# Designing a Minibinder Against the Kinase RsbW

Some protein surfaces offer a binder one obvious handle, such as a deep greasy pocket. The site discussed here does not. It is built mostly from helices, and its chemistry is mixed: acidic side chains sit beside tyrosines, leucines and alanines, with a few arginines around them. A binder has to bury enough hydrophobic surface to hold on while giving the charged groups suitable partners.

The target is RsbW, a serine-protein kinase from Mycobacteriales, and the binder is a 91-residue minibinder. All the structures and outcomes below come from a computer model's predictions; nobody has tested binding at the bench.

Target sequence: MATLFGGDDSRTDSSISTAGARMEELLFTDEPADADRASELRRELGDWLNELGVDPDRAYDVVLATYEAIANSVEHAYRDHTDRGTLDIRVLCGAQGRIDVKVTDRGDWATRNSDPNRGRGVPLMRALADTAAVTSDQNGTTVHMIWDAIGTS

Starting binder sequence: QINFSRISSMKNFTIEASPDEEYLSLSIKVGDNELKFSLYPKNIDSKKEEILKRIRIFFSENRVDPEIGELAIARVETFFRVFEKKLRRSQ

Predicted structure:
């Protein structure tokens, strides 16, 4: 029973204030790498961005790119019968529409880093985000995507 | 500049897209069954919902796990979004 009464206990919404700058944070921790949960995460991210008033075109790009990163982890889990990985997703929304996304897959299988930049959604993510980087090591795979601030949003 | 020759390759199916200078080819295979689309990039906006709906029907007809099918649908949706943005920039 991962679902609670209208809430999700793996999700944290927060506001962060540092040096006079305010950022909104959405955090999901220890999420299972499964397709049903991925669909729920996509929906929750989209709703959160809408509540913050993010430009709809930008929000759509963020949702699609983030979902692609999550889907990479789900695809690996479905191919590897010994996969025990979990996901963390951290989204920061700052001034003028700046958005920072990190998706961390903590799976134990090192084959995930054999070619982290080859055709596994990375070109799609790089086409949607201003910056997209994928790194893999023995602790897992991290996708980091950034949408730069704009003059108005 | 696009190397989107394969959008998804999961246990149950493969989805490949091959942009040409004049049109897009999208091929979805589940077992021995194949669903193919060919469309001009300018038509993506008007045909996107119909295509995604038809892919969902194809997955249902071939007993693809609905949760897996939705991952694949989202990847096709992402591909269309990326291509739309490329076309807007090249105008």
């Amino acid at each position: 029973m991962a679902t609670l009464f209208g809430g999700d206990d793996s999700r944290t919404d927060s506001s962060i204030s540092t040096a006079g700058a305010r950022m909104e944070e959405l955090l999901f921790t220890d999420e299972p790498a499964d397709a049903d949960r991925a669909s729920e995460l996509r929906r929750e991210l989209g709703d959160w961005l809408n509540e913050l008033g993010v430009d709809p075109d930008r929000a759509y790009d963020v949702v699609l790119a983030t979902y692609e990163a999550i889907a990479n982890s789900v695809e690996h889990a479905y191919r590897d019968h010994t996969d025990r990985g979990t996901l963390d997703i951290r989204v920061l929304c700052g001034a003028q529409g700046r958005i920072d996304v990190k998706v961390t897959d903590r799976g134990d299988w090192a084959t995930r880093n054999s070619d982290p930049n080859r055709g596994r959604g990375v070109p799609l993510m790089r086409a949607l985000a201003d910056t997209a980087a994928v790194t893999s090591d023995q602790n897992g795979t991290t996708v980091h995507m950034i949408w730069d601030a704009i003059g108005t949003s | 500049q696009i190397n989107f020759s394969r959008i998804s390759s999961m246990k149950n199916f493969t989805i490949e897209a091959s942009p040409d200078e004049e049109y897009l080819s999208l091929s979805i295979k589940v077992g021995d069954n194949e669903l193919k689309f060919s469309l001009y990039p300018k038509n993506i906006d008007s045909k996107k919902e119909e295509i995604l709906k038809r892919i969902r029907i194809f997955f249902s007809e071939n007993r693809v796990d609905p949760e897996i099918g939705e991952l694949a649908i989202a990847r096709v949706e992402t591909f269309f979004r990326v291509f739309e943005k490329k076309l807007r920039r090249s105008q």

Most of the starting binder's modelled contacts came from its second helix. Binder Leu71 sat among target Ala35, Tyr67, Ala71 and Val74, while Val82 lay against Leu124, Ala127 and Leu128. Around them, binder Arg75, Glu77, Arg81 and Lys85 paired with charged target residues. Phe4, in a loop, and Met10, on a strand, added contacts at the edge. This design was the first reference; each candidate was compared with the reference of its moment.

## 1. F4I/R81S

The first candidate carried two mutations. Binder Phe4 had packed against target Pro123 and Leu124. Binder Arg81, on helix 2, had formed salt bridges with Asp57 and Asp61, hydrogen-bonded to the backbone of Asp57, and lain against Tyr60 and Leu64.

With F4I/R81S on board, the binder's engagement with the target was predicted to be severely impaired, so the reference stayed. The model gave no trustworthy placement for either new residue. Serine is short and uncharged, so it probably could not replace arginine's salt bridges, though the share owed to F4I is unknown.

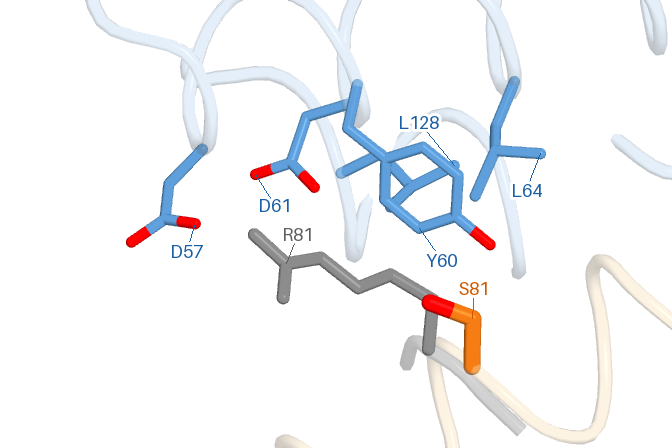
Close-up of R81S, with the old side chain in gray, the new one in orange and target residues Asp57, Tyr60, Asp61, Leu64 and Leu128 in blue. Each close-up shows one of several predicted models, with close polar atoms joined by dashes; the text goes by what most predictions agree on, which may be fewer bonds.

## 2. K48L/R88P

Two peripheral positions changed next. Binder Lys48, on helix 1, had only grazed target Tyr60, and Arg88, near the end of helix 2, had only grazed Asp57.

Binding-wise, the K48L/R88P variant was predicted to be impaired, and it was set aside. Leu48 still grazed Tyr60, but Pro88 had no steady contact. Both mutations removed a positive charge near an acidic stretch of the target, which may have mattered more than the faint contacts suggest.

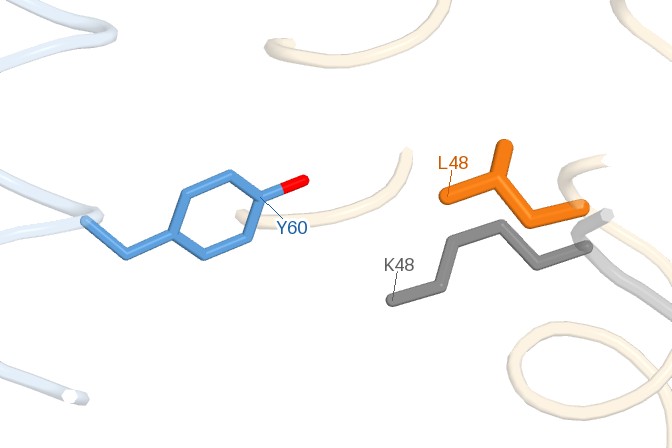
Close-up of K48L near target residue Tyr60.

## 3. R6K

Binder Arg6 sat in a loop without a steady target contact. The mutation to lysine kept its positive charge.

The R6K variant showed essentially unchanged predicted binding to the target, and the reference was kept. Lys6 also had no steady contact. Swapping one positive residue for another, away from the interface, plausibly gave the target little to notice.

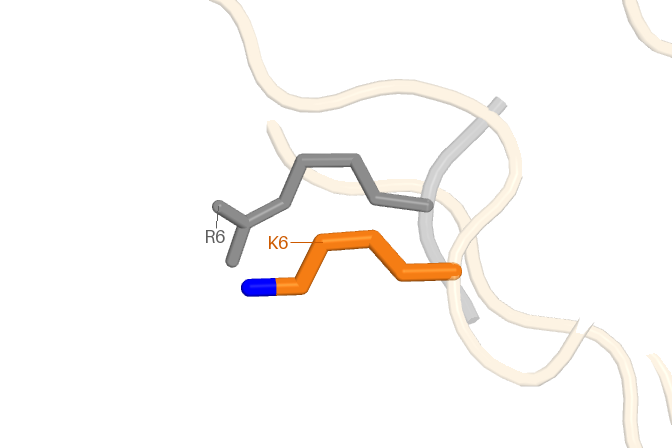
Close-up of R6K, where no target residue is close enough to be drawn.

## 4. K48I/R88Y

This candidate returned to the two peripheral positions of the second. In the reference, Lys48 still brushed target Tyr60 and Arg88 still brushed Asp57.

In the K48I/R88Y variant, the binder's hold on the target was predicted to be weaker, so the reference held its place. Neither new residue made a steady contact. Elsewhere, Phe4 lost its packing on Pro123, and Arg75 lost its packing on Glu68. Two positive charges had again been removed together, a plausible common cost, but the mutations cannot be separated.

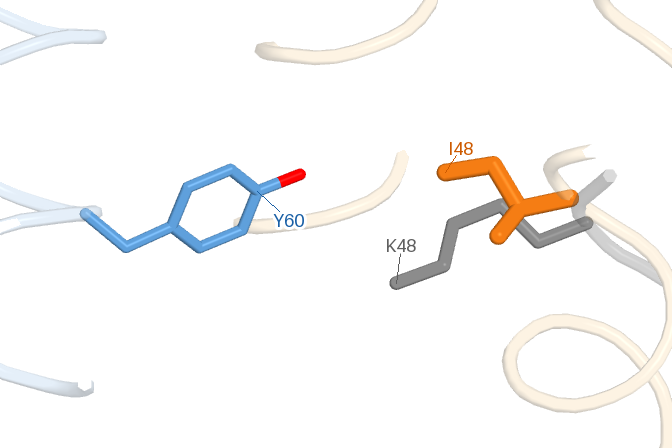
Close-up of K48I near target residue Tyr60.

## 5. E70Q

Binder Glu70, on helix 2, had made only slight contact with target Tyr67. Glutamine is nearly the same size but carries no charge.

The predicted affinity annotation for E70Q was an improvement over the reference, and this variant became the new reference. Gln70 packed on Ala35 and hydrogen-bonded to Ser39. Nearby, binder Glu67 moved out of its unfavorable closeness to Asp36, another acid, and hydrogen-bonded to the backbone of Ala35; binder Asp65 gained a hydrogen bond to Tyr78. A neutral, polar side chain probably suits this spot better than another negative charge near Asp36.

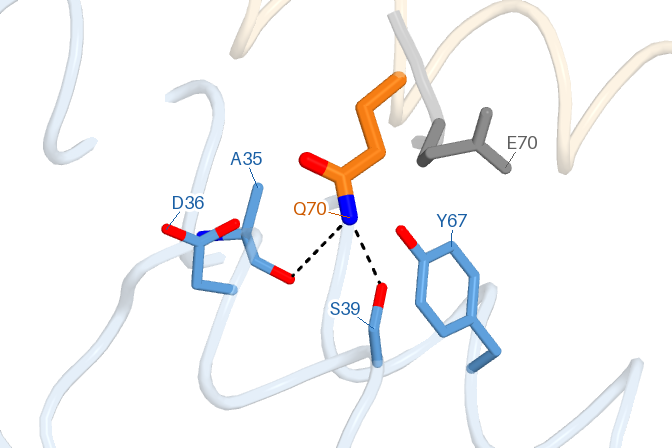
Close-up of E70Q with target residues Ala35, Asp36, Ser39 and Tyr67.

## 6. L71Y

Binder Leu71 packed against target Ala35, Tyr67, Ala71, Val74 and Glu75. Tyrosine is larger and adds a polar hydroxyl.

If the binder took on L71Y, its engagement with the target would likely be badly impaired, according to the prediction. The reference was unchanged. Tyr71 had no dependable modelled position. The likely problem is size: a bulky ring may not fit where leucine was already touching five residues.

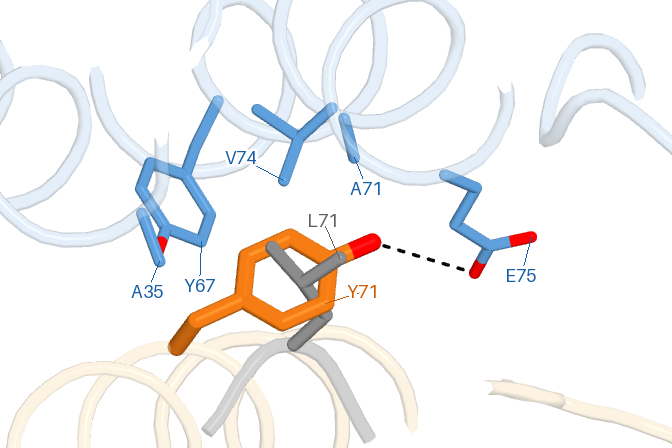
Close-up of L71Y with target residues Ala35, Tyr67, Ala71, Val74 and Glu75.

## 7. R75Y

Binder Arg75 formed salt bridges with target Glu68 and Glu75, hydrogen-bonded to Asn72, and packed on Glu68. Tyrosine offered an aromatic ring in place of the positive charge.

Binding-wise, the R75Y variant was predicted to be far worse, and it was not carried forward. The model could not place Tyr75 with confidence. A neutral tyrosine cannot form salt bridges with two glutamates, which probably explains much of the loss.

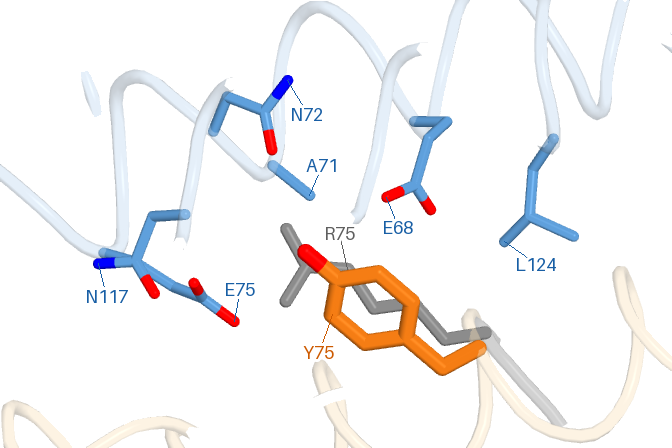
Close-up of R75Y, laid onto the earlier design's pose, with target residues Glu68, Ala71, Asn72, Glu75, Asn117 and Leu124.

## 8. R81K

Here Arg81 changed alone, to a residue of the same charge. The arginine had salt bridges to target Asp57 and Asp61, a hydrogen bond to the backbone of Asp57, and packing on Tyr60 and Leu64.

The R81K variant showed much reduced predicted binding to the target, leaving the reference in place. Lys81 kept both salt bridges and the packing, but lost the backbone hydrogen bond; binder Lys85 also lost its packing on Asp61. Arginine's larger capacity for hydrogen bonding is a reasonable explanation, although the size of the drop seems greater than these contacts alone would suggest.

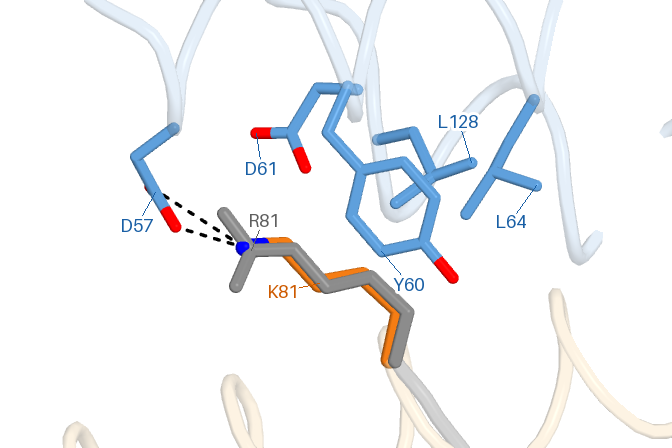
Close-up of R81K with target residues Asp57, Tyr60, Asp61, Leu64 and Leu128.

## 9. E67Y/R75K

Binder Glu67 hydrogen-bonded to the backbone of target Ala35, packed on Ala35 and Val74, and formed a salt bridge with Arg84. Arg75 held Glu68, Glu75 and Asn72 as before. Both mutated at once.

In the E67Y/R75K variant, the binder's hold on the target was predicted to be much weaker, and the reference remained. Tyr67 packed on Ala35 and Asp36 but had no salt bridge, while Lys75 kept only the one to Glu68. Lost charge pairing at both positions is the likely theme, with no way to divide the blame here.

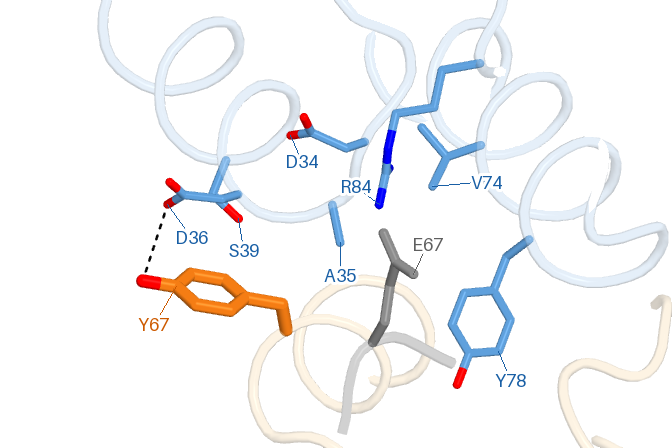
Close-up of E67Y with target residues Asp34, Ala35, Asp36, Ser39, Val74, Tyr78 and Arg84.

## 10. R6E/E77D

Binder Arg6 now brushed target Arg120. Binder Glu77 formed a salt bridge with Arg42, hydrogen-bonded to Tyr60 and packed on Leu64. One mutation reversed a charge; the other kept the charge but shortened the side chain.

The predicted affinity annotation for R6E/E77D was a decline from the reference, which therefore stood. Glu6 grazed Arg120, Gly121 and Leu124, while Asp77 only grazed Tyr60. Aspartate was probably too short to keep glutamate's contacts, though the effect of R6E was not isolated.

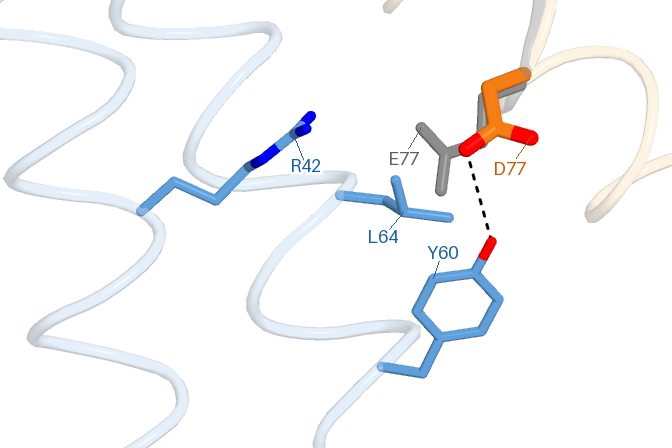
Close-up of E77D with target residues Arg42, Tyr60 and Leu64.

## 11. T78V

Binder Thr78 packed on target Leu124. Valine has a similar size but swaps the hydroxyl for a methyl group.

If the binder took on T78V, its engagement with the target would likely be impaired, the model indicated, and the reference was retained. Val78 kept Leu124 and added Leu64, so its own contacts do not explain the result. Elsewhere, Met10 lost its packing on Glu75 and Glu77 lost its packing on Leu64, which may be part of the cost.

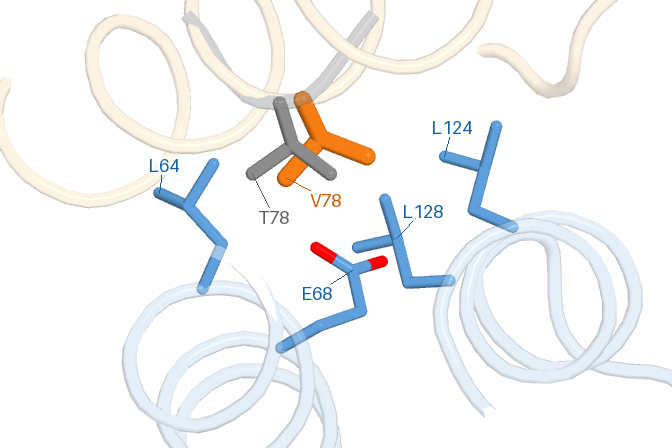
Close-up of T78V with target residues Leu64, Glu68, Leu124 and Leu128.

## 12. E67M

Glu67 now changed alone, to an uncharged, flexible side chain. The glutamate had its salt bridge with target Arg84, its hydrogen bond to the backbone of Ala35, and packing on Ala35 and Val74.

Binding-wise, the E67M variant was predicted to be far poorer, so it was dropped. Met67 packed on Ala35 and Tyr78, and binder Leu71 lost its packing on Ala35. Methionine cannot pair with Arg84, and its greasy contacts apparently did not compensate.

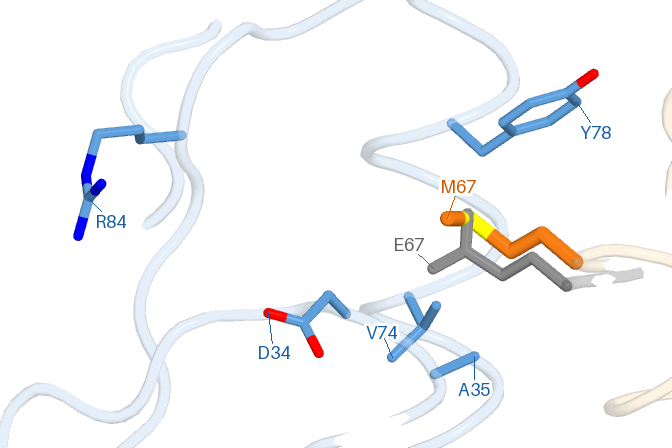
Close-up of E67M with target residues Asp34, Ala35, Val74, Tyr78 and Arg84.

## 13. R75K

This candidate isolated the lysine swap at position 75, where Arg75 bridged target Glu68 and Glu75 and hydrogen-bonded to Asn72.

The R75K variant showed far weaker predicted binding to the target, and the reference was not replaced. Lys75 kept only the salt bridge to Glu68. Nearby, Asp65 lost its hydrogen bond to Tyr78, and Gln70 its packing on Ala35. Positive charge alone seems insufficient here; arginine probably matters because it can engage several partners at once.

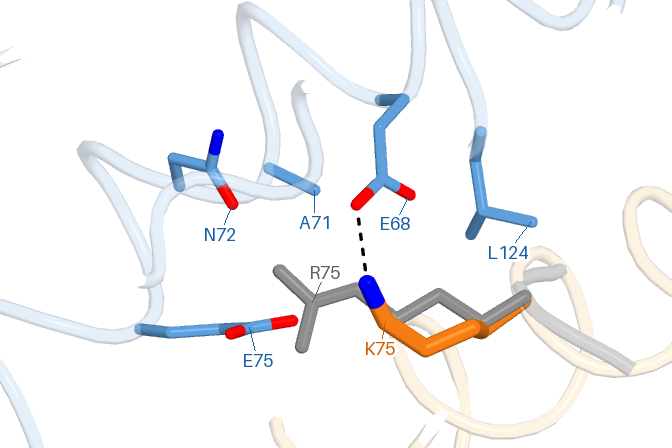
Close-up of R75K with target residues Glu68, Ala71, Asn72, Glu75 and Leu124.

## 14. K85M

Binder Lys85, on helix 2, packed on target Asp61 and formed a salt bridge with it. Methionine is also long and flexible, but neutral.

In the K85M variant, the binder's hold on the target was predicted to be much weaker, so the reference carried on. Met85 had no reliable modelled placement. The loss of a positive charge opposite Asp61 is the simplest explanation.

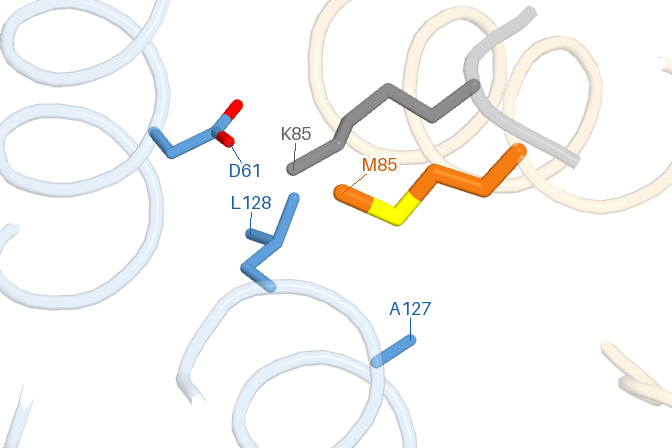
Close-up of K85M with target residues Asp61, Ala127 and Leu128.

## 15. S9E/K11G

Binder Ser9, on strand 1, barely reached target Arg79 and Asn117. Lys11, in the loop that follows, had no steady contact. The mutations added a negative charge at one position and removed a side chain at the other.

The predicted affinity annotation for S9E/K11G was an improvement over the reference, and the pair was carried forward as the new reference. Glu9 only skimmed Arg79 and Arg120, and Gly11 touched nothing steadily. A negative charge near two arginines may help, but the contacts are faint and the pair was never split.

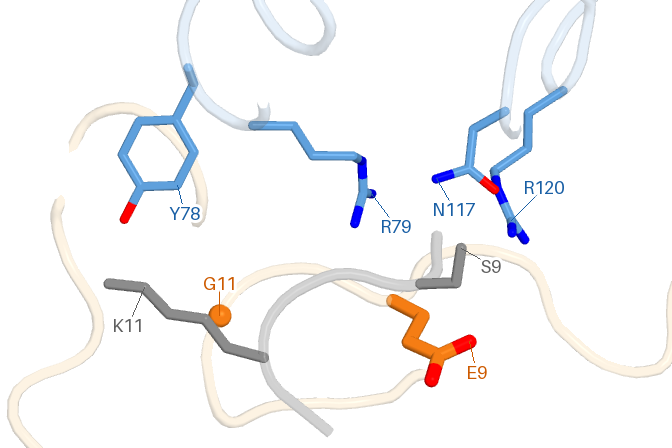
Close-up of S9E/K11G with target residues Tyr78, Arg79, Asn117 and Arg120.

## 16. R75K

The same lysine swap was tried on the new reference, where Arg75 also packed on target Leu124 in addition to its contacts with Glu68, Glu75 and Asn72.

If the binder took on R75K, its engagement with the target would likely be strongly impaired, the prediction said again, and the reference stayed put. Lys75 held only Glu68, though binder Glu67 gained a hydrogen bond to Tyr78. Losing Glu75 and Asn72 as partners probably outweighed that gain.

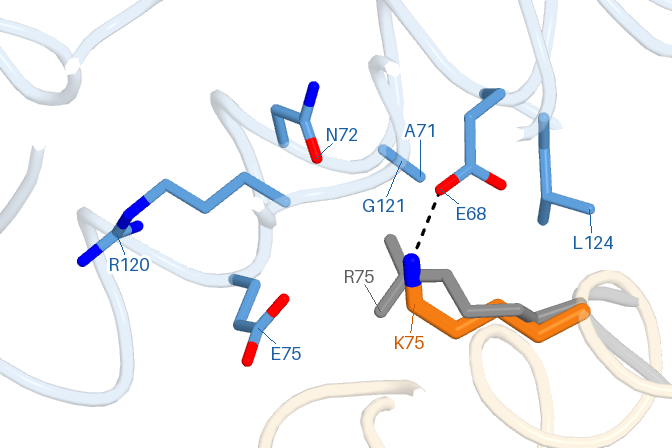
Close-up of R75K on the newer reference, with target residues Glu68, Ala71, Asn72, Glu75, Arg120, Gly121 and Leu124.

## 17. A74F/T78N

Binder Ala74 packed on target Tyr67. Thr78 hydrogen-bonded to Glu68 and packed on Glu68 and Leu124. Both mutations introduced larger side chains.

Binding-wise, the A74F/T78N variant was predicted to be far worse, and the reference was kept. Phe74 reached Ser39, Arg42 and Tyr67, and Asn78 made additional contacts around Leu64, yet Gln70 lost its hydrogen bond to Ser39. The longer contact list does not explain the decline; crowding is one possibility.

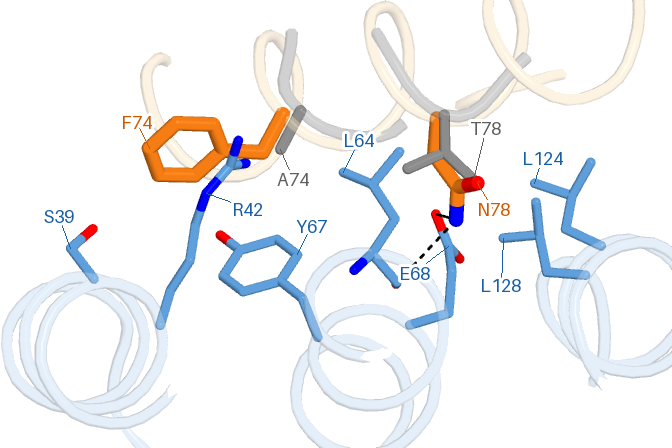
Close-up of A74F/T78N with target residues Ser39, Arg42, Leu64, Tyr67, Glu68, Leu124 and Leu128.

## The design that came out on top

The best design overall carried S9E, K11G and E70Q. It was predicted to be far better than the starting binder, with a confidently modelled interface.

Final binder sequence: QINFSRISEMGNFTIEASPDEEYLSLSIKVGDNELKFSLYPKNIDSKKEEILKRIRIFFSENRVDPEIGQLAIARVETFFRVFEKKLRRSQ

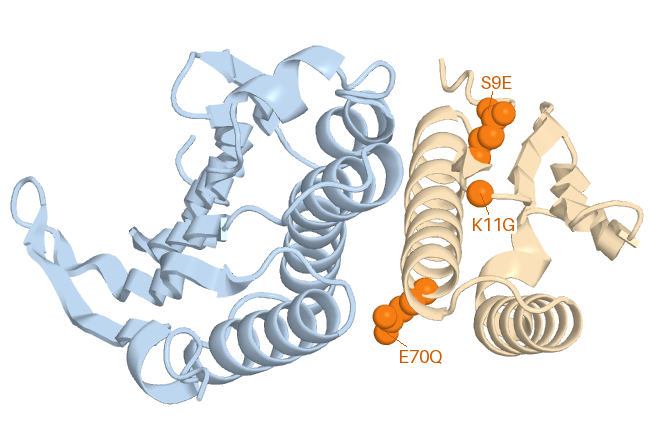
The whole final complex, with the target in pale blue, the binder in pale orange, and the side chains that differ from the start as orange spheres.

## What this target wants from a binder

The predictions favor a second helix that matches the target's charges precisely. Position 75 has the clearest case for arginine: tyrosine and lysine were both far worse, lysine on two different references. Position 81 also favors arginine, since lysine alone was far worse despite keeping its salt bridges to Asp57 and Asp61. Position 85 favors a positive charge facing Asp61, and position 67 favors glutamate, which can pair with Arg84. Glutamate also looks preferable at position 77, beside Arg42 and Tyr60, though its shorter replacement was tested only alongside another mutation.

Between these charges, the predictions favor side chains that fit closely. Leucine suits position 71, while tyrosine there was far worse. Threonine looks best among the options seen at position 78, although asparagine was tested only with A74F, so alanine's own importance at position 74 remains open. At position 70, neutral, polar glutamine was favored over glutamate.

At the edges, lessons are looser. Keeping the positive charges at positions 48 and 88 seems prudent, but they were only changed together. A glutamate at position 9 near Arg79 and Arg120 may help, with glycine at position 11 sharing any credit. Above all, the predictions advise against trading a well-paired charge for a greasy or aromatic side chain, and against assuming that lysine can stand in for arginine.